A minibinder against a DUF2293 domain-containing protein

The surface this binder covers is made of several helical segments and their adjoining loops, and it mixes aromatic, aliphatic and acidic side chains. It belongs to a DUF2293 domain-containing protein from Alphaproteobacteria, and the sequence shown may be just one domain of that protein. The binder is a 76-residue helical miniprotein that faces the target with its second and third helices.

Target sequence: MNRRETVEDQLRRLAPAIPRFDLGAVADHALASRGLQTASPDKAAWLSLVAYVRHVYTGYEDLLADGYGAEAARHFCRDQINGVLAGWGCRRTVGESEDDEQNAGQRP

Starting binder: QPLLSPEEEEELRRIALALVERGADRPEIMEYARDIGESLPPRPGESERERRRRIIRVLKIFYRVWYREQRRRAAQ

The predicted pose of the binder on its target:
């Protein structure tokens, strides 16, 4: 299996009800992000899913435009992200501790 | 070079606002946005990745209209 197919399989396991469009878009991010290209496929799938939801399905970009720092904006959007993930059947959540270790460390 | 023309963006905002005014919730408006985005005519030579970026722009327009309307209603 190529890397895209492996990432998409991981995404379907993480979020069984993810719409087909969103699945493809998350995989694009996972394959294009320089910080994710060397990560394991399961880590790339998770981090790209969270980043995608943050940028598309929350007010995150509006908060940045209003002058919030990136850490604060990620914190304020955490519940919105988890709500979307839950609606897609994802049982994993973004926690404050996990957010600090994984999202803050990935810069893009 | 823009993902959508100014005319496309204005029409999409108008459609999104009409849906919100009729009571669409967030899942409904985002599903509608995906459907509209997937109905956009492809540009000549557009890759799948480029097309998804344009559809993501449609999603963001619809989400922003919904989000701003929720905030406006909450302020009243």
């Amino acid at each position: 299996m190529n890397r895209r197919e492996t990432v998409e399989d991981q995404l379907r396991r993480l979020a069984p009800a993810i719409p087909r469009f969103d699945l493809g878009a998350v995989a694009d991010h996972a394959l294009a992000s320089r910080g994710l290209q060397t990560a394991s496929p399961d880590k790339a799938a998770w981090l790209s899913l969270v980043a995608y939801v943050r940028h598309v399905y929350t007010g995150y970009e509006d908060l940045l435009a209003d002058g919030y720092g990136a850490e604060a904006a990620r914190h304020f959007c955490r519940d919105q992200i988890n709500g979307v993930l839950a609606g897609w059947g994802c049982r994993r959540t973004v926690g404050e501790s996990e957010d600090d270790e994984q999202n803050a460390g990935q810069r893009p | 070079q823009p993902l959508l023309s100014p005319e496309e963006e204005e029409e999409l905002r108008r459609i999104a606002l009409a849906l919100v005014e009729r009571g669409a919730d967030r899942p409904e408006i985002m599903e509608y946005a995906r459907d509209i985005g997937e109905s956009l005519p492809p540009r000549p030579g557009e890759s799948e990745r480029e097309r998804r970026r344009r559809i993501i722009r449609v999603l963001k327009i619809f989400y922003r209209v919904w989000y701003r309307e929720q905030r406006r209603r909450a302020a009243q």

All structures and binding outcomes here are computational predictions, and none has been measured. Each variant makes one edit to the incumbent, the best design so far, and is compared with it. Edited positions always belong to the binder.

Variant 1. The edit is I to V at position 56, in the third helix, where the isoleucine rests against target F21, A25 and Y52. The variant outperforms the starting design in silico and becomes the incumbent. Of those partners, the valine keeps only F21, so the contacts alone do not explain the gain. One possibility is that a side chain shorter by one carbon, yet still branched and nonpolar, lets the helix settle more comfortably.

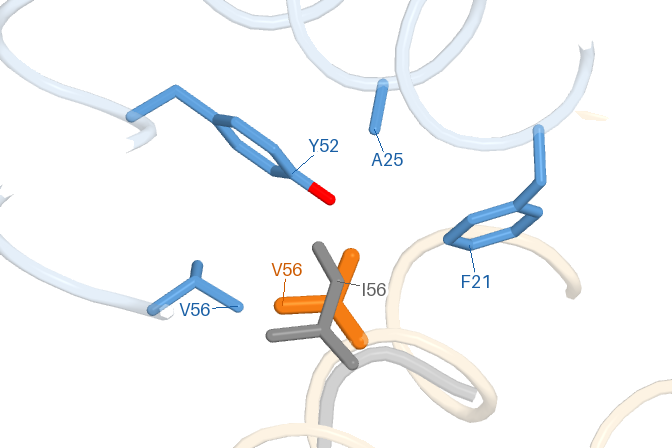
I to V at position 56, with the old side chain in gray, the new one in orange, and target F21, A25, Y52 and V56 in blue. Here and below, any dashes link polar atoms that lie close in one sampled model; some don't hold up in repeat predictions, and the text doesn't count them.

Variant 2. Next door, the edit is I to K at position 55, whose isoleucine also lies against target F21. The modelled interface deteriorates sharply, and the edit is dropped. The lysine still reaches F21, but binder R52 and V56 lose their hold on that ring, while binder E38 picks it up and binder V56 meets target Y52. A flexible, charged side chain is probably a poor substitute for a compact hydrocarbon beside this aromatic group.

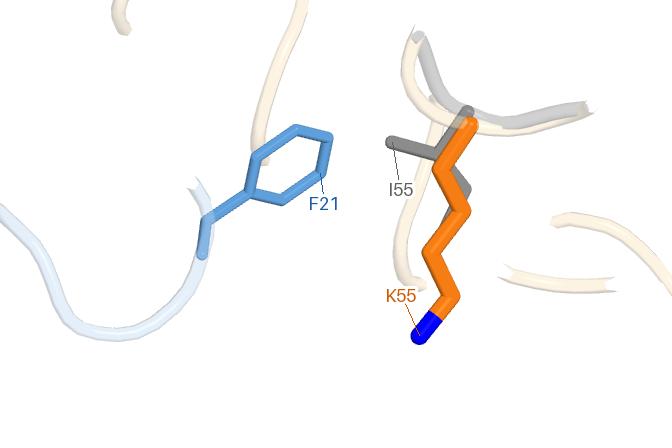
I to K at position 55, shown with target F21.

Variant 3. In the second helix, the edit is E to L at position 38, where the glutamate only grazes target F21. The variant performs on a par with the incumbent in silico and is not kept. Leucine gets no firmer purchase on the ring, which suggests that this position is too peripheral for a hydrophobic group to help. Binder Y63 also loses a hydrogen bond to the backbone of target Y57, at no evident cost.

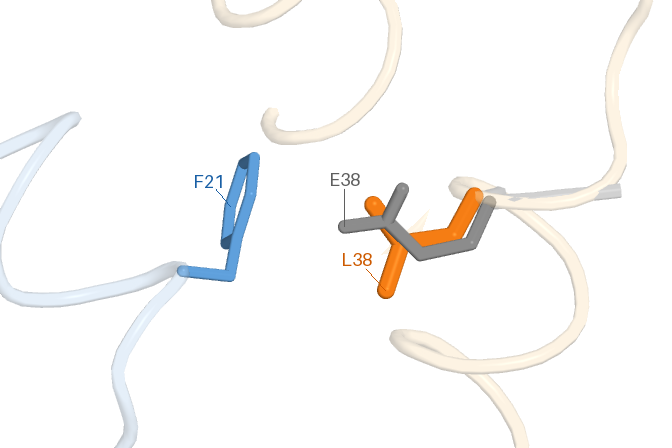
E to L at position 38, shown with target F21.

Variant 4. Near the end of the third helix, the edit is R to Q at position 71, whose arginine forms a salt bridge with target D66. The modelled interface holds level, so the incumbent stays. The glutamine has no persistent partner on the target. Salt bridges at the edge of an interface often contribute little, because water solvates the separated charges well, and that may be the case here.

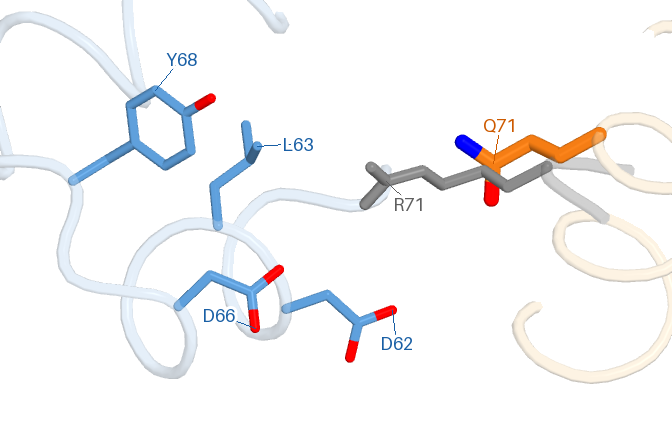
R to Q at position 71, shown with target D62, L63, D66 and Y68.

Variant 5. The edit is E to N at position 38, again replacing the glutamate that brushes target F21. In silico the variant matches the incumbent, and it is set aside. Asparagine remains at the fringe of the ring, and binder K60 gains a contact with target H55. Acidic, hydrophobic and neutral polar residues all fare alike here, so the position seems to have little say in the interface.

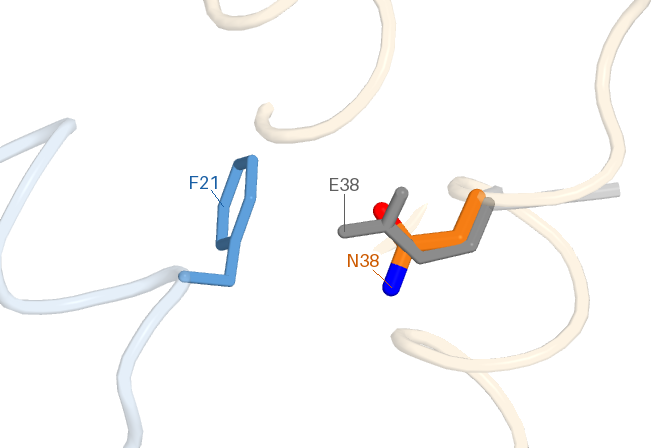
E to N at position 38, shown with target F21.

Variant 6. The edit is R to K at position 52, in the third helix. This arginine lies across target F21, G24 and D28, forms a salt bridge with D28, and sits near the like charge of target R4. The variant underperforms in silico by a wide margin and is discarded. Lysine retains the salt bridge, the F21 contact and the proximity to R4, but no longer fits closely against G24 or D28, and binder R34 slips off F21. Charge alone is evidently insufficient. The broad, flat guanidinium group of arginine probably covers this helical face in a way that a small amino group cannot.

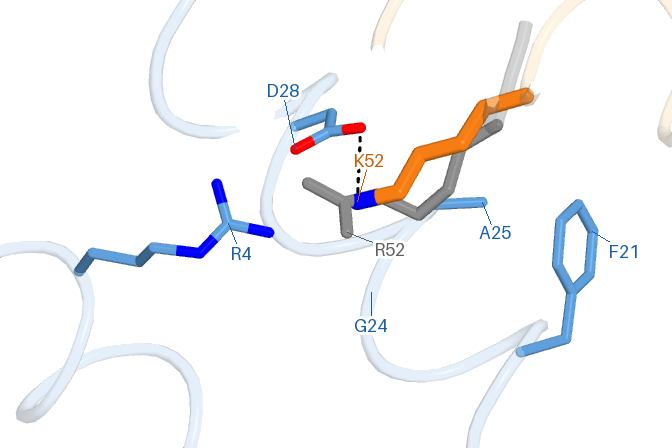
R to K at position 52, shown with target R4, F21, G24, A25 and D28.

Variant 7. The edit is R to W at position 34, in the second helix. The arginine touches target P19 and F21, pairs with D22 in a salt bridge, and hydrogen-bonds to Y57. The modelled interface deteriorates greatly, and the arginine stays. Tryptophan preserves only the F21 contact, and binder L59 comes away from target V56. The likely reason is that arginine supplies both a nonpolar stem and a charged, hydrogen-bonding tip, and a rigid indole cannot serve both roles.

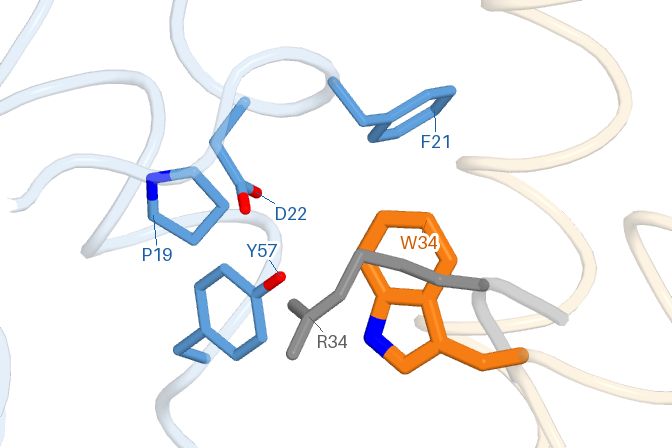
R to W at position 34, shown with target P19, F21, D22 and Y57.

Variant 8. The edit is R to L at position 64, where the arginine leans on target D62 and forms a salt bridge with it. The variant neither outperforms nor underperforms the incumbent in silico, and is not carried forward. Leucine merely skims target T58 and D62. As with position 71, this pairing with the target's acidic helix appears dispensable.

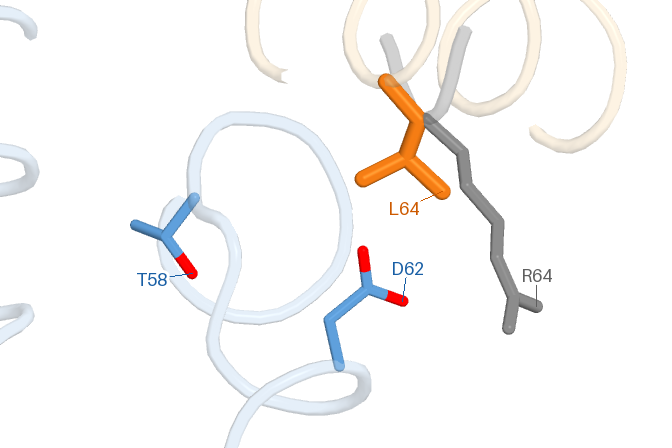
R to L at position 64, shown with target T58 and D62.

Variant 9. In the middle of the third helix, the edit is L to V at position 59, whose leucine spans target F21 and V56. A large deterioration of the modelled interface follows, and the edit is rejected. The valine touches target V56 and Y57 but no longer reaches F21. At the backbone of target Y57, a hydrogen bond from binder R26 appears and the one from binder Y63 disappears. Since variant 3 tolerates that same loss, the shorter reach toward F21 is the more plausible cause, perhaps compounded by valine's weaker preference for helices.

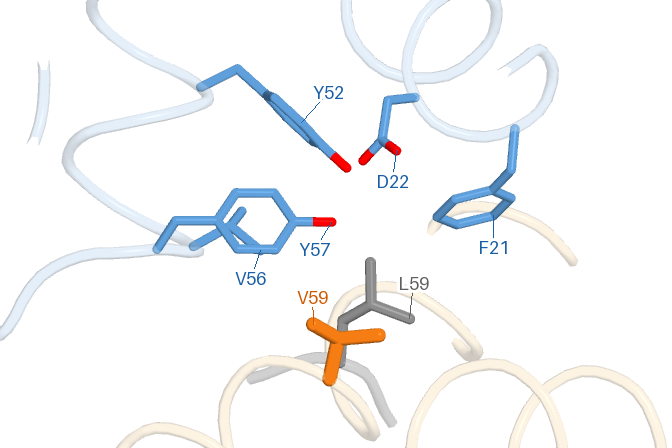
L to V at position 59, shown with target F21, D22, Y52, V56 and Y57.

Variant 10. The edit is R to H at position 68, where the arginine has only a glancing contact with target D62. The modelled interface is essentially unchanged, and the incumbent stands. Histidine is just as loosely associated with D62, so there is probably little interaction here to lose.

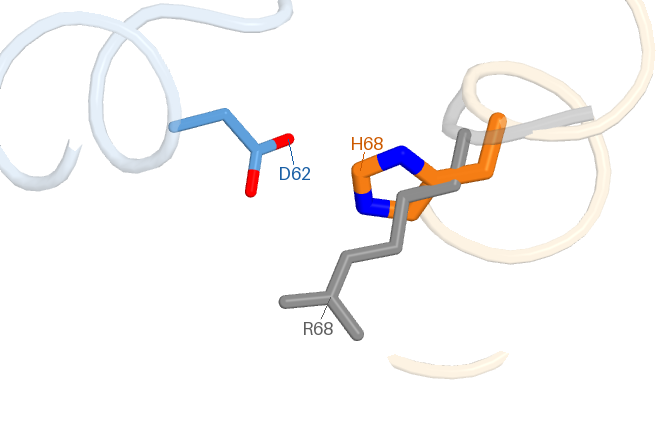
R to H at position 68, shown with target D62.

Variant 11. The edit is I to Q at position 55, replacing the isoleucine that sits on target F21. This variant heavily underperforms in silico and is dropped. Glutamine still contacts the ring. Elsewhere, binder R52 gains target A25, binder V56 gains target Y52, and binder R64 loosens against target D62. A neutral amide fares badly just as lysine does, so the position probably needs a nonpolar side chain, and merely touching F21 is not enough.

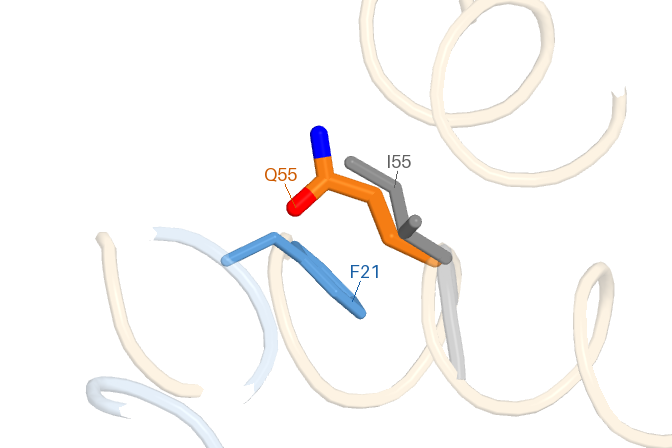
I to Q at position 55, shown with target F21.

Variant 12. The edit is M to E at position 30, in the second helix, where the methionine nestles against target Y57. The modelled interface deteriorates severely, so the methionine is retained. Glutamate also touches Y57, and binder R26 gains a hydrogen bond to that residue's backbone, so no lost contact accounts for the result. The cost may come from partly burying a carboxylate against an aromatic ring, on a target surface that is already acidic.

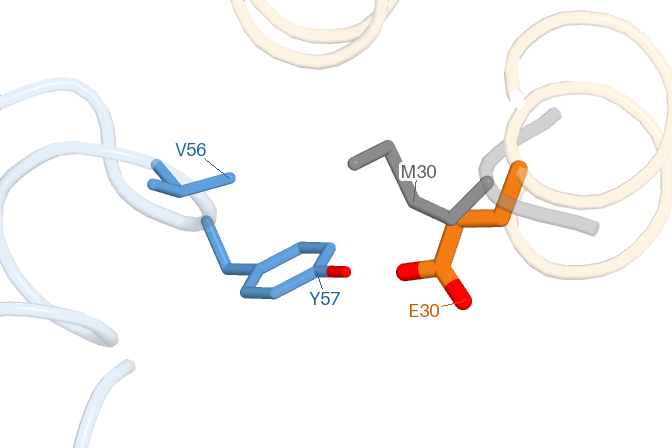
M to E at position 30, shown with target V56 and Y57.

Variant 13. The edit is R to A at position 71, replacing the salt-bridge partner of target D66. The variant ties with the incumbent in silico and is not adopted. Alanine makes no lasting contact with the target. Together with the glutamine result, this suggests that neither charge nor length matters much here.

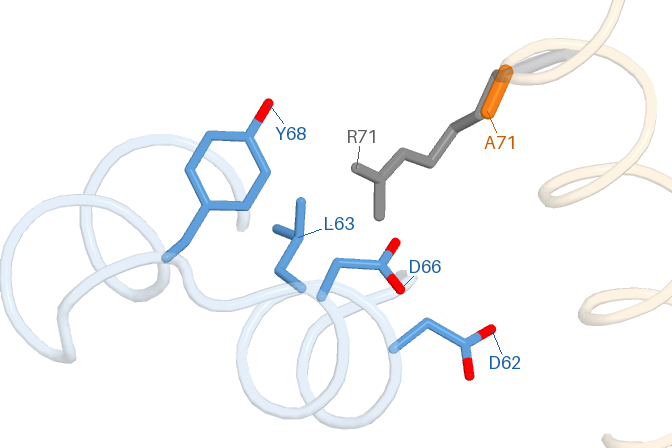
R to A at position 71, shown with target D62, L63, D66 and Y68.

Variant 14. The edit is Y to N at position 63, in the third helix. The tyrosine lies on the target loop at Y57 and T58 and hydrogen-bonds to the backbone of Y57. The modelled interface improves, and this variant, which also carries V56, becomes the incumbent. Asparagine hydrogen-bonds to the backbone of target V56 and T58 while fitting against V56 and Y57. Binder Y67 now reaches target T58 and Q80, and binder R26 bonds to the Y57 backbone. A short amide, able both to donate and to accept hydrogen bonds, probably suits this exposed backbone and makes room for its neighbor. The R26 bond is unlikely to be the whole explanation, since it also appears in variants 9 and 12.

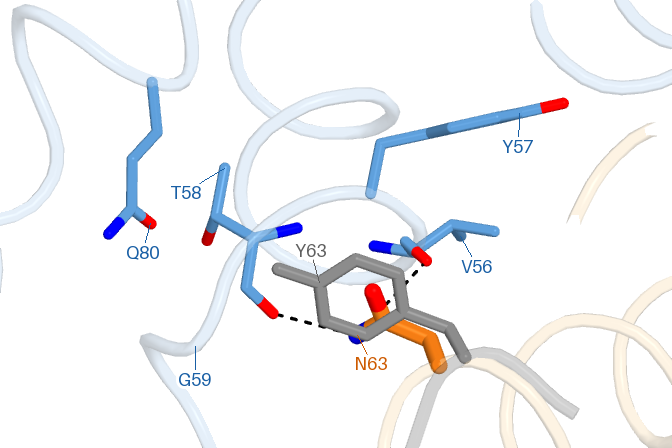
Y to N at position 63, shown with target V56, Y57, T58, G59 and Q80.

Variant 15. The edit is R to A at position 71, now on the new incumbent, where the arginine still pairs with target D66. The modelled interface comes out about the same, and the edit is left behind. Alanine again has no stable partner, and binder R68 eases away from target D62. The D66 salt bridge seems optional in this background too.

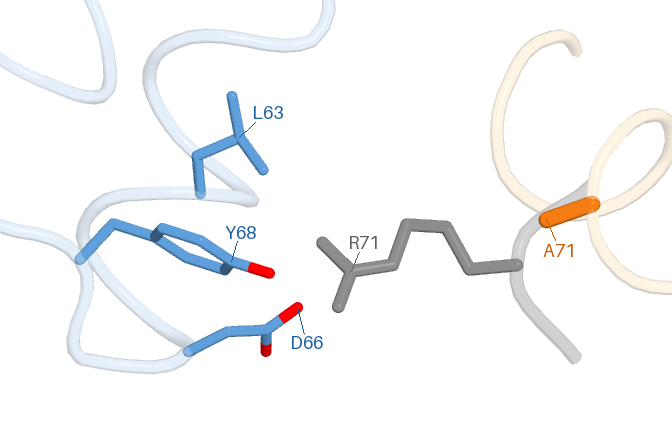
R to A at position 71, shown with target L63, D66 and Y68.

Variant 16. Early in the third helix, the edit is R to E at position 49, whose arginine rests against target D28. The variant keeps pace with the incumbent in silico without displacing it. Glutamate maintains the contact despite putting like charges together, and binder R71 gains a salt bridge with target D62. The position may be exposed enough for water to screen the repulsion, although the new salt bridge could also offset a small cost.

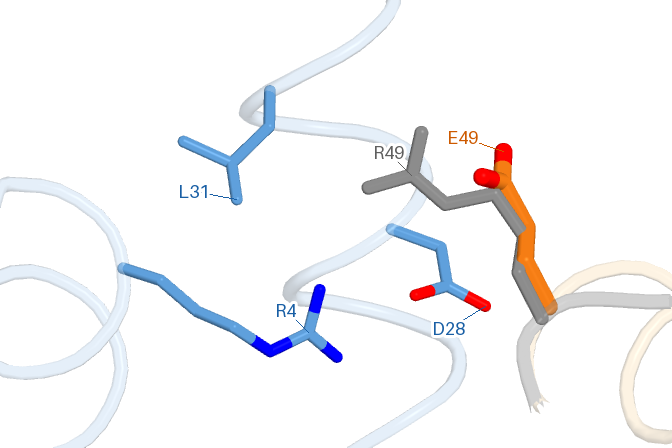
R to E at position 49, shown with target R4, D28 and L31.

Variant 17. The edit is R to H at position 68, where the arginine in this incumbent sits against target D62 and forms a salt bridge with it. No clear change in the modelled interface results, and the arginine remains. Histidine makes only marginal contact with D62, so even this more developed interaction appears to add little.

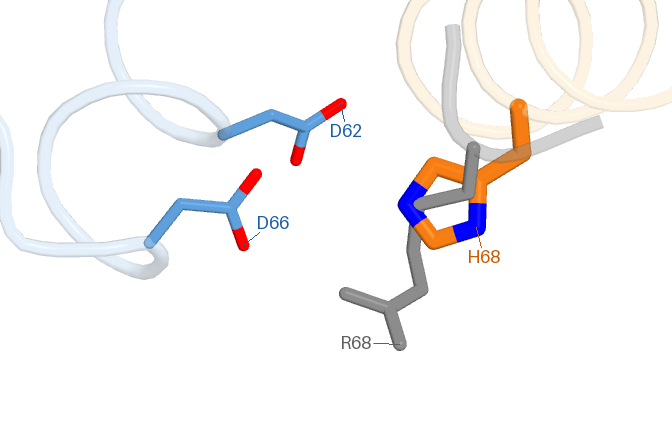
R to H at position 68, shown with target D62 and D66.

Variant 18. The edit is R to E at position 64, another salt-bridge partner of target D62. In silico the variant is level with the incumbent, which is retained. The glutamate brings a like charge close to D62, while binder R68 loosens against D62 and binder R34 against target F21. Tolerance of both leucine and a reversed charge suggests a forgiving, solvent-exposed position.

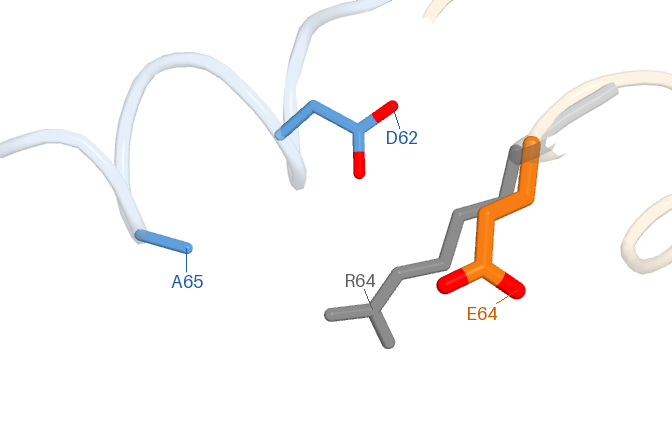
R to E at position 64, shown with target D62 and A65.

The best design overall is variant 14, which combines I to V at position 56 with Y to N at position 63. It outperforms the starting design in silico by a large margin, and its interface is predicted with confidence.

Final binder: QPLLSPEEEEELRRIALALVERGADRPEIMEYARDIGESLPPRPGESERERRRRIVRVLKIFNRVWYREQRRRAAQ

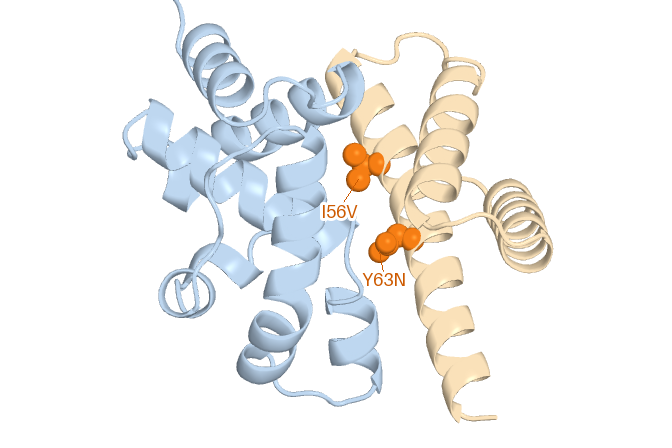
The whole final complex, with the target in pale blue, the binder in pale orange, and the side chains that differ from the start as orange spheres.

The predictions favor a binder that fits nonpolar side chains around target F21, V56 and Y57. On the binder, that means isoleucine at 55, a leucine long enough to reach F21 at 59, the smaller valine at 56, and methionine against Y57 at 30. They also favor arginine at 34, linking target D22 and Y57, and at 52, covering target F21 and G24 while pairing with D28. At 63 they prefer a short amide that hydrogen-bonds to the backbone of target V56 and T58. Binder R26, K60 and Y67 make contacts too, but no variant tests their importance.

The changes to avoid, by these predictions, are polar or charged residues at 55, an acid at 30, a shortened side chain at 59, tryptophan at 34, and even the conservative lysine at 52. Binder positions 38, 49, 64, 68 and 71 accept every substitution tried, one at a time. The modelled interface thus appears to depend far more on the fit around target F21 and the Y57 loop than on any single salt bridge to target D62 or D66.